The target is an SRPBCC domain-containing protein from Microbacteriaceae: MSGLLVHKDLDRRELTFERELPATVERVWRSWTTVAGLEAWWGPAGWVTTVRALEVHPGGLWHFGMGPAARMPEVWIRSVYSEVVPHALLSYVEAFSDESGADLDPEANAVTVEFIGFDEGRTRLVMRTRFASDERLARVIRMGVVTGWTGAFDRLAERLEEQA

The starting design is an 82-residue minibinder: NPNPDLDGMDLEELMDVWDKIWKENPQFSGAAVRMYAALTFLDAAQKEGIGGLTEEDVEKMKIKLLKEELRELMKKLREAAQ

The two are predicted to dock like this:
């Protein structure tokens, strides 16, 4: 099924992804809030995601690495949750880091993820990212990082269908 | 051969080549994430004043990094075509 709607708001430096998923809000929430869930679908195609810390509460740490399937992670992200409303909302500030979790990126992105139940047993996921600058948003689009989300959300949808 | 000749390109031209390659080869989305992180770290290093880097120095480093990665991707594409 089609899936990913992408909205670009250059004035607000925002990207919004919307995806309808074939699962209840509770199941989609677990895919975003457990180590096993995130490691199953997060990241670029063909890469492996390794979660080092996942403390899903306000002020909690989410630290993970991503890299080729055969070897060590090559990119590390450190996020700190701002708002956690179970089965409804996650918000966090994310930045590139090193393996130890040191923040190597002075410009963090603010992310909000909404989980909206609809119809019997389906979820509309709305992920909004506000970038620190126009340059940062433009770079992410040109480098093709946005396209990676299509593949990641497809993998999430497929796994949710298999477990239904 | 990639053809194009990367050595004569400025940063904008290299970014255009990069943009085309990943759009035609989504299996390289990991390389896109890696490059984005690397360019971000160079900007951060300049902003922190590390090594006395100027904007021009960072642009030259970005050009070198993009060329090196593009050559690696083009090599992988040739090998996959065999």

The site on the target combines a largely nonpolar surface, including V75, F96, L104 and M143, with charged residues such as E74, R139 and R142. The binder's first helix lies beside target R142 and M143, while its second helix runs across the site from target P44 to E107.

All structures and outcomes here are computed predictions, not laboratory measurements. Each mutant is built on the best design so far, and its mutations are carried forward only if it ranks higher.

## Mutant 1: A37L

From what the model says, A37L likely diminishes binding sharply. A37, on the binder's second helix, sits against target V75 and F96. With leucine there, the binder can no longer be placed reliably. Leucine suits nonpolar neighbours chemically, so the trouble may be its branched shape.

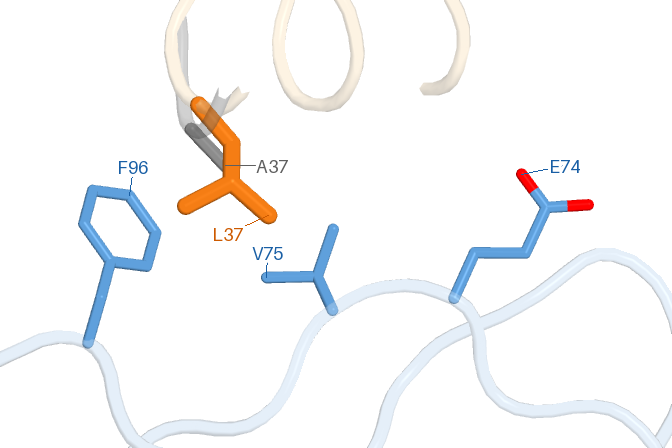
A37L near target E74, V75 and F96, with the old side chain in gray, the new one in orange and target residues in blue. Only one of the repeated predictions is pictured each time, with dashes for its possible hydrogen bonds; the discussion ignores those that don't recur across predictions.

## Mutant 2: G30M

The G30M mutant's predicted binding falls far short of the best design so far. G30, early in the second helix, only grazes target P44 and W47, yet methionine leaves the model without a dependable complex. Glycine may matter because its lack of a side chain lets the helix approach closely.

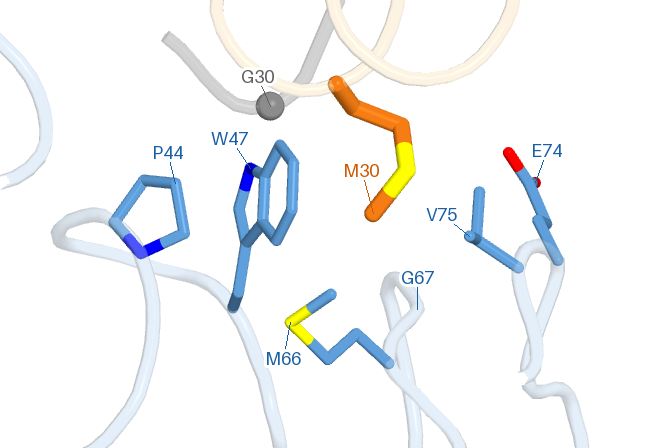
G30M among target P44, W47, M66, E74 and V75.

## Mutant 3: F41L

In the F41L mutant, predicted recognition of the target is much poorer than in the best design so far. F41, on the second helix, rests against target F96 and L104, whereas the leucine version has no convincing placement. Both residues are hydrophobic, which suggests that the ring's reach or flat face is important.

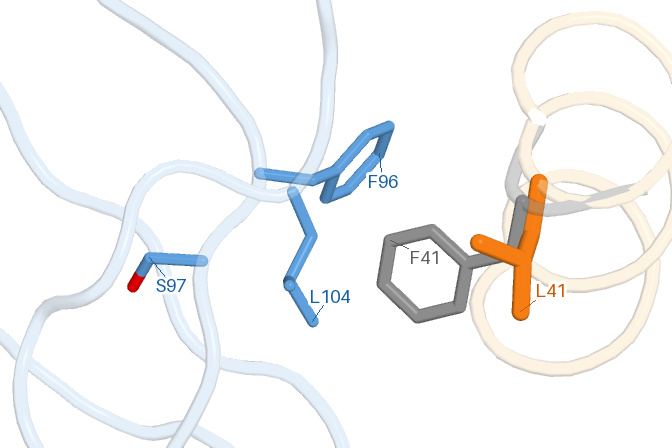
F41L laid onto the earlier design's pose, beside target F96, S97 and L104.

## Mutant 4: L39F

According to the model, L39F likely enhances binding, and it is carried forward. Leucine at this second-helix position leans on target R139, while phenylalanine reaches both R139 and M143. An aromatic ring can pair well with arginine and with methionine, which may explain the gain.

Elsewhere, binder D19 gains a salt bridge to target R142, and binder S29 meets target P44. In exchange, binder W22 loses its hydrogen bond to the target R142 backbone, and binder T40 loses contact with target D105.

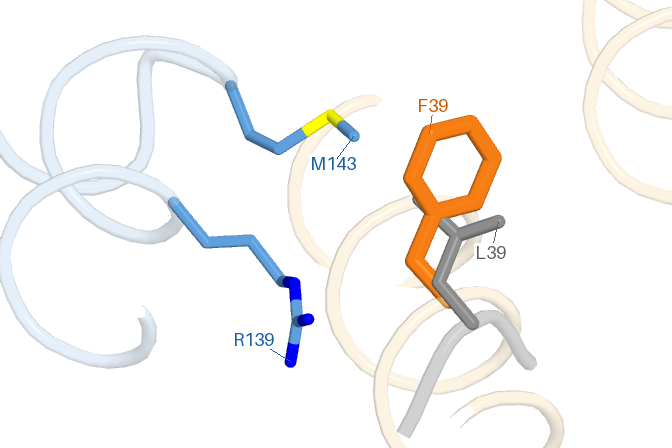
L39F beside target R139 and M143.

## Mutant 5: A32L/D43N

The A32L/D43N mutant is predicted to underperform the best design so far by a wide margin. Both mutations lie on the second helix. A32 nestles against target G144 and V145, but leucine keeps only G144. D43 forms a salt bridge with target R139, whereas neutral asparagine just brushes R139 and E135.

Binder Y36 also loses its packing against target R139, M143 and V145, though it gains a hydrogen bond to R136. Crowding, the lost charge or both could be responsible, since neither mutation is tested alone.

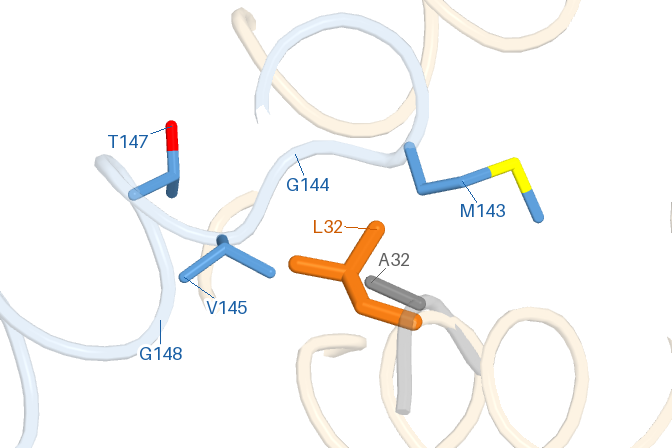
A32L near target M143, G144, V145, T147 and G148.

## Mutant 6: W18F/M35K

With W18F/M35K, modelled recognition of the target is far poorer than in the best design so far. W18, on the first helix, donates a hydrogen bond to the backbone of target M143, and M35, on the second, lies against that same residue. Neither replacement keeps a consistent target contact. Phenylalanine lacks tryptophan's ring NH, and lysine brings a charge to a nonpolar spot, so either could contribute.

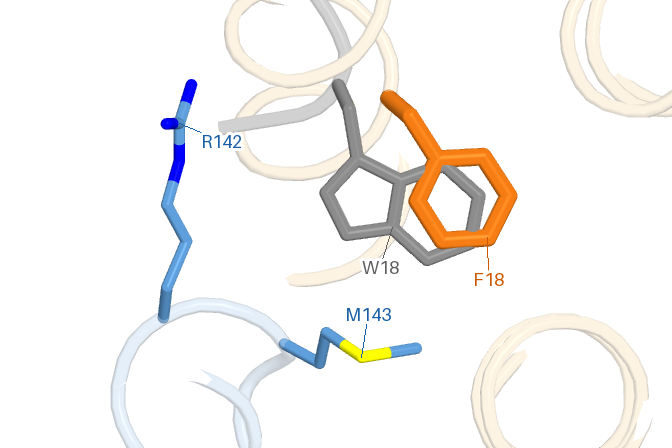
The W18F mutation of this pair, beside target R142 and M143.

## Mutant 7: R34D

The model indicates that R34D likely weakens binding greatly. R34, on the second helix, lies against target W47 and forms a salt bridge with target E74. With aspartate, the binder docks differently, and the new side chain pairs with target R136 and R139 and touches M143. Repulsion from target E74 plausibly disfavors the original arrangement. New salt bridges in another pose need not mean a better design.

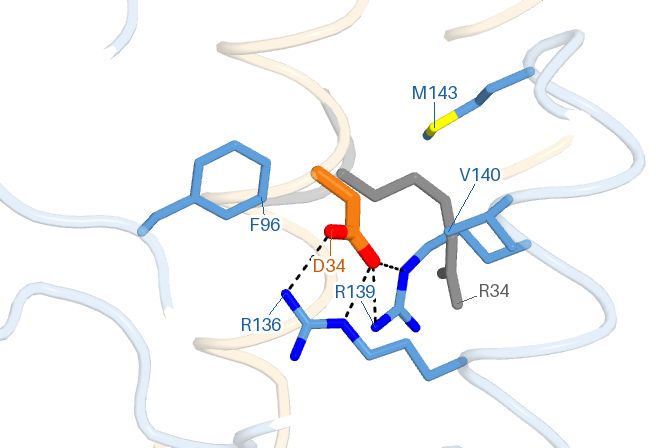
R34D with the old binder laid onto the new pose, near target R136, R139 and M143.

## Mutant 8: A37D

The A37D mutant's computed binding trails far behind the best design so far. Alanine fits against target V75 and F96, but aspartate yields no trustworthy complex. Burying a negative charge between these nonpolar residues would probably cost it its water without offering a partner in return.

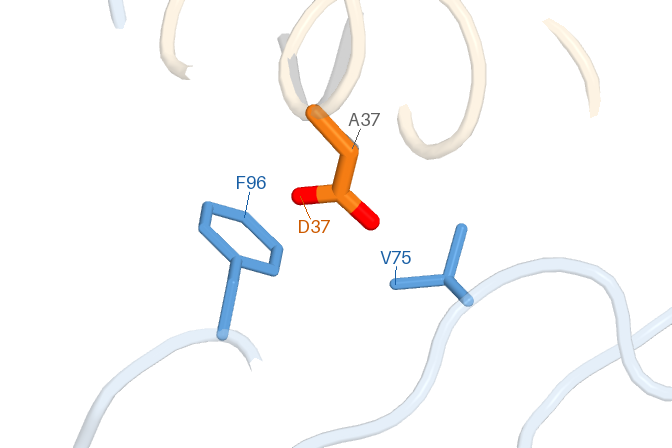
A37D laid onto the earlier design's pose, beside target V75 and F96.

## Mutant 9: D19E/E48Q

In the D19E/E48Q mutant, predicted recognition improves over the best design so far, and both mutations join L39F. On the first helix, E19 keeps the packing and salt bridge that aspartate makes with target R142. On the second, E48 skims target P106, and glutamine skims both P106 and L104.

The contacts change too little to explain the gain. A longer acid might reach the arginine more comfortably, or dropping a charge might help near the target's acidic D105 and E107, but neither mutation can be credited alone.

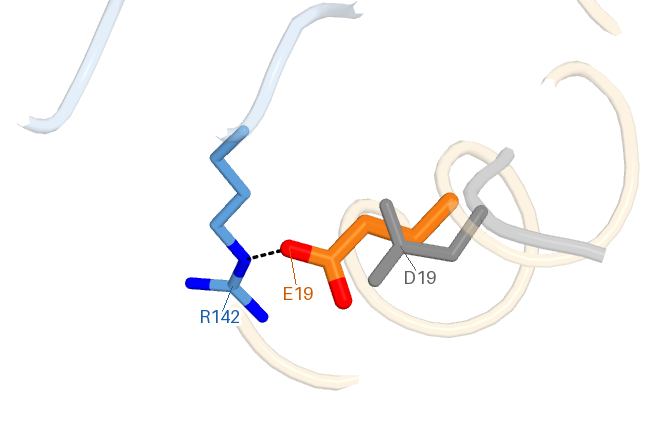
D19E beside target R142.

## Mutant 10: A37Y

From what the model says, A37Y likely has little effect on binding, so alanine stays. Tyrosine keeps the contacts with target V75 and F96, adds L104 and forms a hydrogen bond to the target S97 backbone. Meanwhile, binder F39 loses its contact with target R139, perhaps offsetting those additions.

Size alone therefore cannot explain the leucine and aspartate results. A flat, uncharged ring may find room where a branched or charged side chain does not fit.

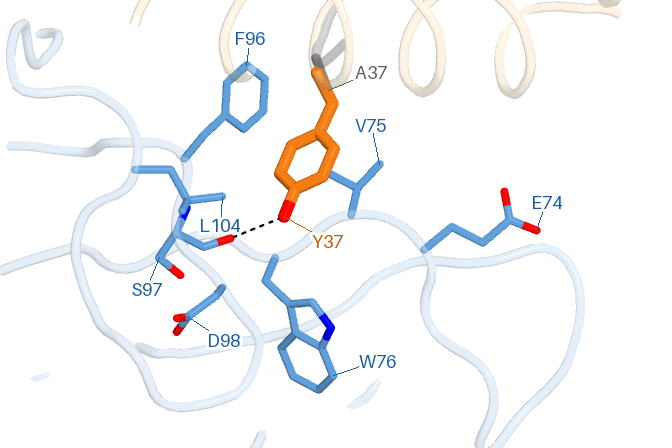
A37Y among target V75, F96, S97 and L104.

## Mutant 11: E12Q/S29F

The E12Q/S29F mutant is expected to bind far less well than the best design so far. On the first helix, glutamine gives up E12's salt bridge to target R142. On the second, S29 touches target P44 and hydrogen bonds to the A45 backbone. Phenylalanine loses that bond while spreading over target P44, G144, V145 and G148.

Binder W18 also loses its hydrogen bond to target M143. The added nonpolar contact apparently fails to repay the polar losses, though each mutation's share is unknown.

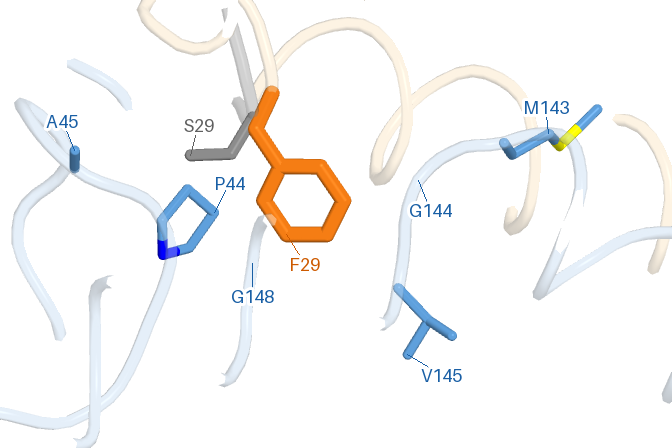
S29F near target P44, A45, G144, V145 and G148.

## Mutant 12: D16T

With D16T, predicted recognition is much poorer than in the best design so far. D16 is one of the first-helix acids that form salt bridges with target R142, and threonine leaves the binder's placement uncertain. Neutral and less suited to helices, it may weaken both the charge pairing and the helix presenting it.

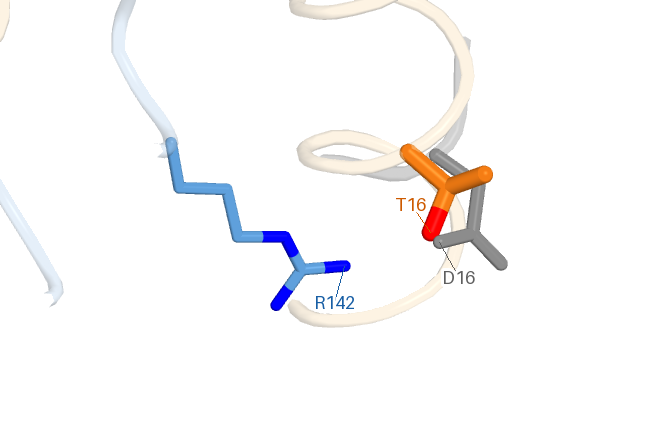
D16T laid onto the earlier design's pose, beside target R142.

## Mutant 13: F39R

The model suggests that F39R likely diminishes binding severely. Binder F39 spans target R139 and M143, but with arginine no reliable binding arrangement emerges. Leucine and phenylalanine both offer a nonpolar surface here, whereas arginine probably suffers from bringing positive charge beside target R139.

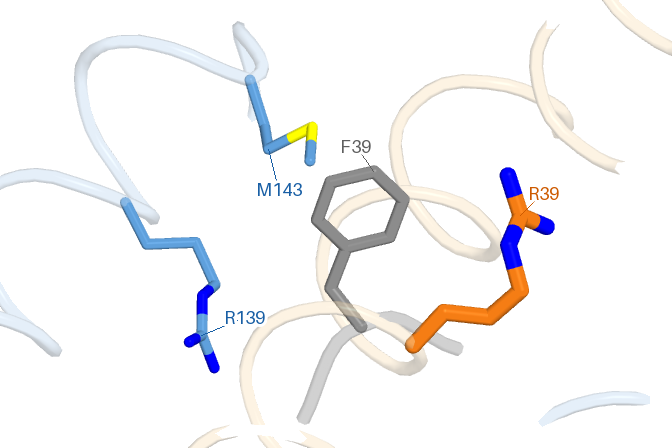
F39R laid onto the earlier design's pose, beside target R139 and M143.

## Mutant 14: W18F

The W18F mutant's predicted binding underperforms the best design so far. Tryptophan both presses against target M143 and hydrogen bonds to its backbone, while phenylalanine makes no lasting contact. Binder A32 also loses target G144 and V145, and binder M35 loses target M143, so W18 may steady this whole patch.

The drop is smaller than for W18F/M35K. That hints at an extra cost from lysine, although the two mutants come from different parent designs.

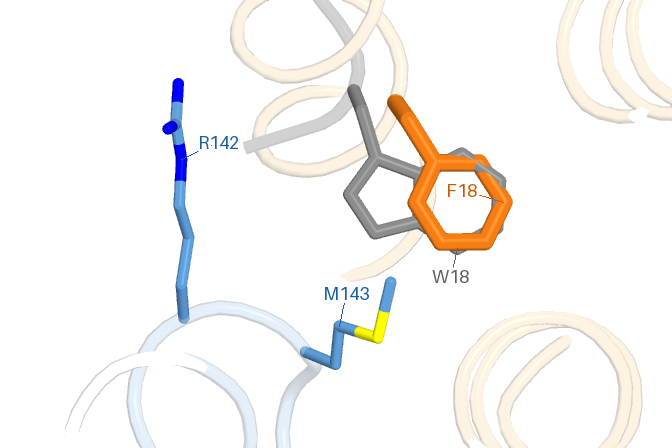
W18F on its own, beside target R142 and M143.

## Mutant 15: W22V

In the W22V mutant, predicted recognition is improved over the best design so far, and the mutation is kept. W22, on the first helix, contacts target R142, M143, G144 and T147 and hydrogen bonds to the R142 backbone. Valine only lightly meets target M143 and G144.

These lost contacts do not explain the gain. One possibility is that removing the bulky ring lets the rest of the interface settle more comfortably.

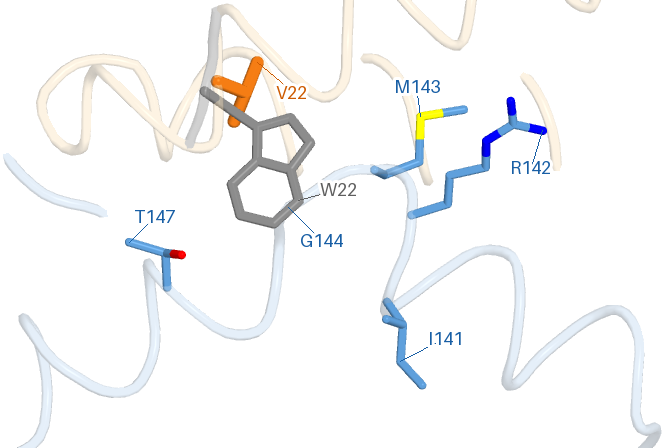
W22V near target R142, M143, G144 and T147.

## What this target wants

The best design overall carries D19E/W22V/L39F/E48Q: NPNPDLDGMDLEELMDVWEKIVKENPQFSGAAVRMYAAFTFLDAAQKQGIGGLTEEDVEKMKIKLLKEELRELMKKLREAAQ

It ranks far above the starting design, and its interface is predicted with confidence.

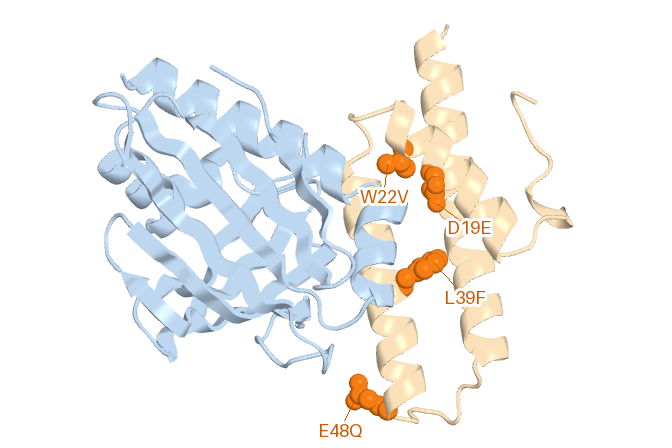
The final complex, with the target in pale blue, the binder in pale orange and the side chains that differ from the start as orange spheres.

On the binder's first helix, the predictions favor acids at 12, 16 and 19 around target R142, with the clearest evidence for D16. They also favor tryptophan at 18, which can bond to the target M143 backbone. At 22, the smaller valine is preferred to tryptophan despite making less contact.

On the second helix, they favor phenylalanine at 39 against target R139 and M143, phenylalanine at 41 against target F96 and L104, and arginine at 34 facing target E74. Glycine suits position 30, and position 37 accepts alanine or tyrosine. Binder S29, A32, M35 and D43 look worth keeping, though each is changed only as part of a pair. Binder Y36 makes broad contact but is untested.

The predictions argue against methionine at 30, leucine or aspartate at 37, negative charge at 34, positive charge at 39 and losing the ring at 41. Overall, they favor a binder that meets the target's nonpolar surface with well-placed rings and complements its charged residues, without adding bulk simply to make more contacts.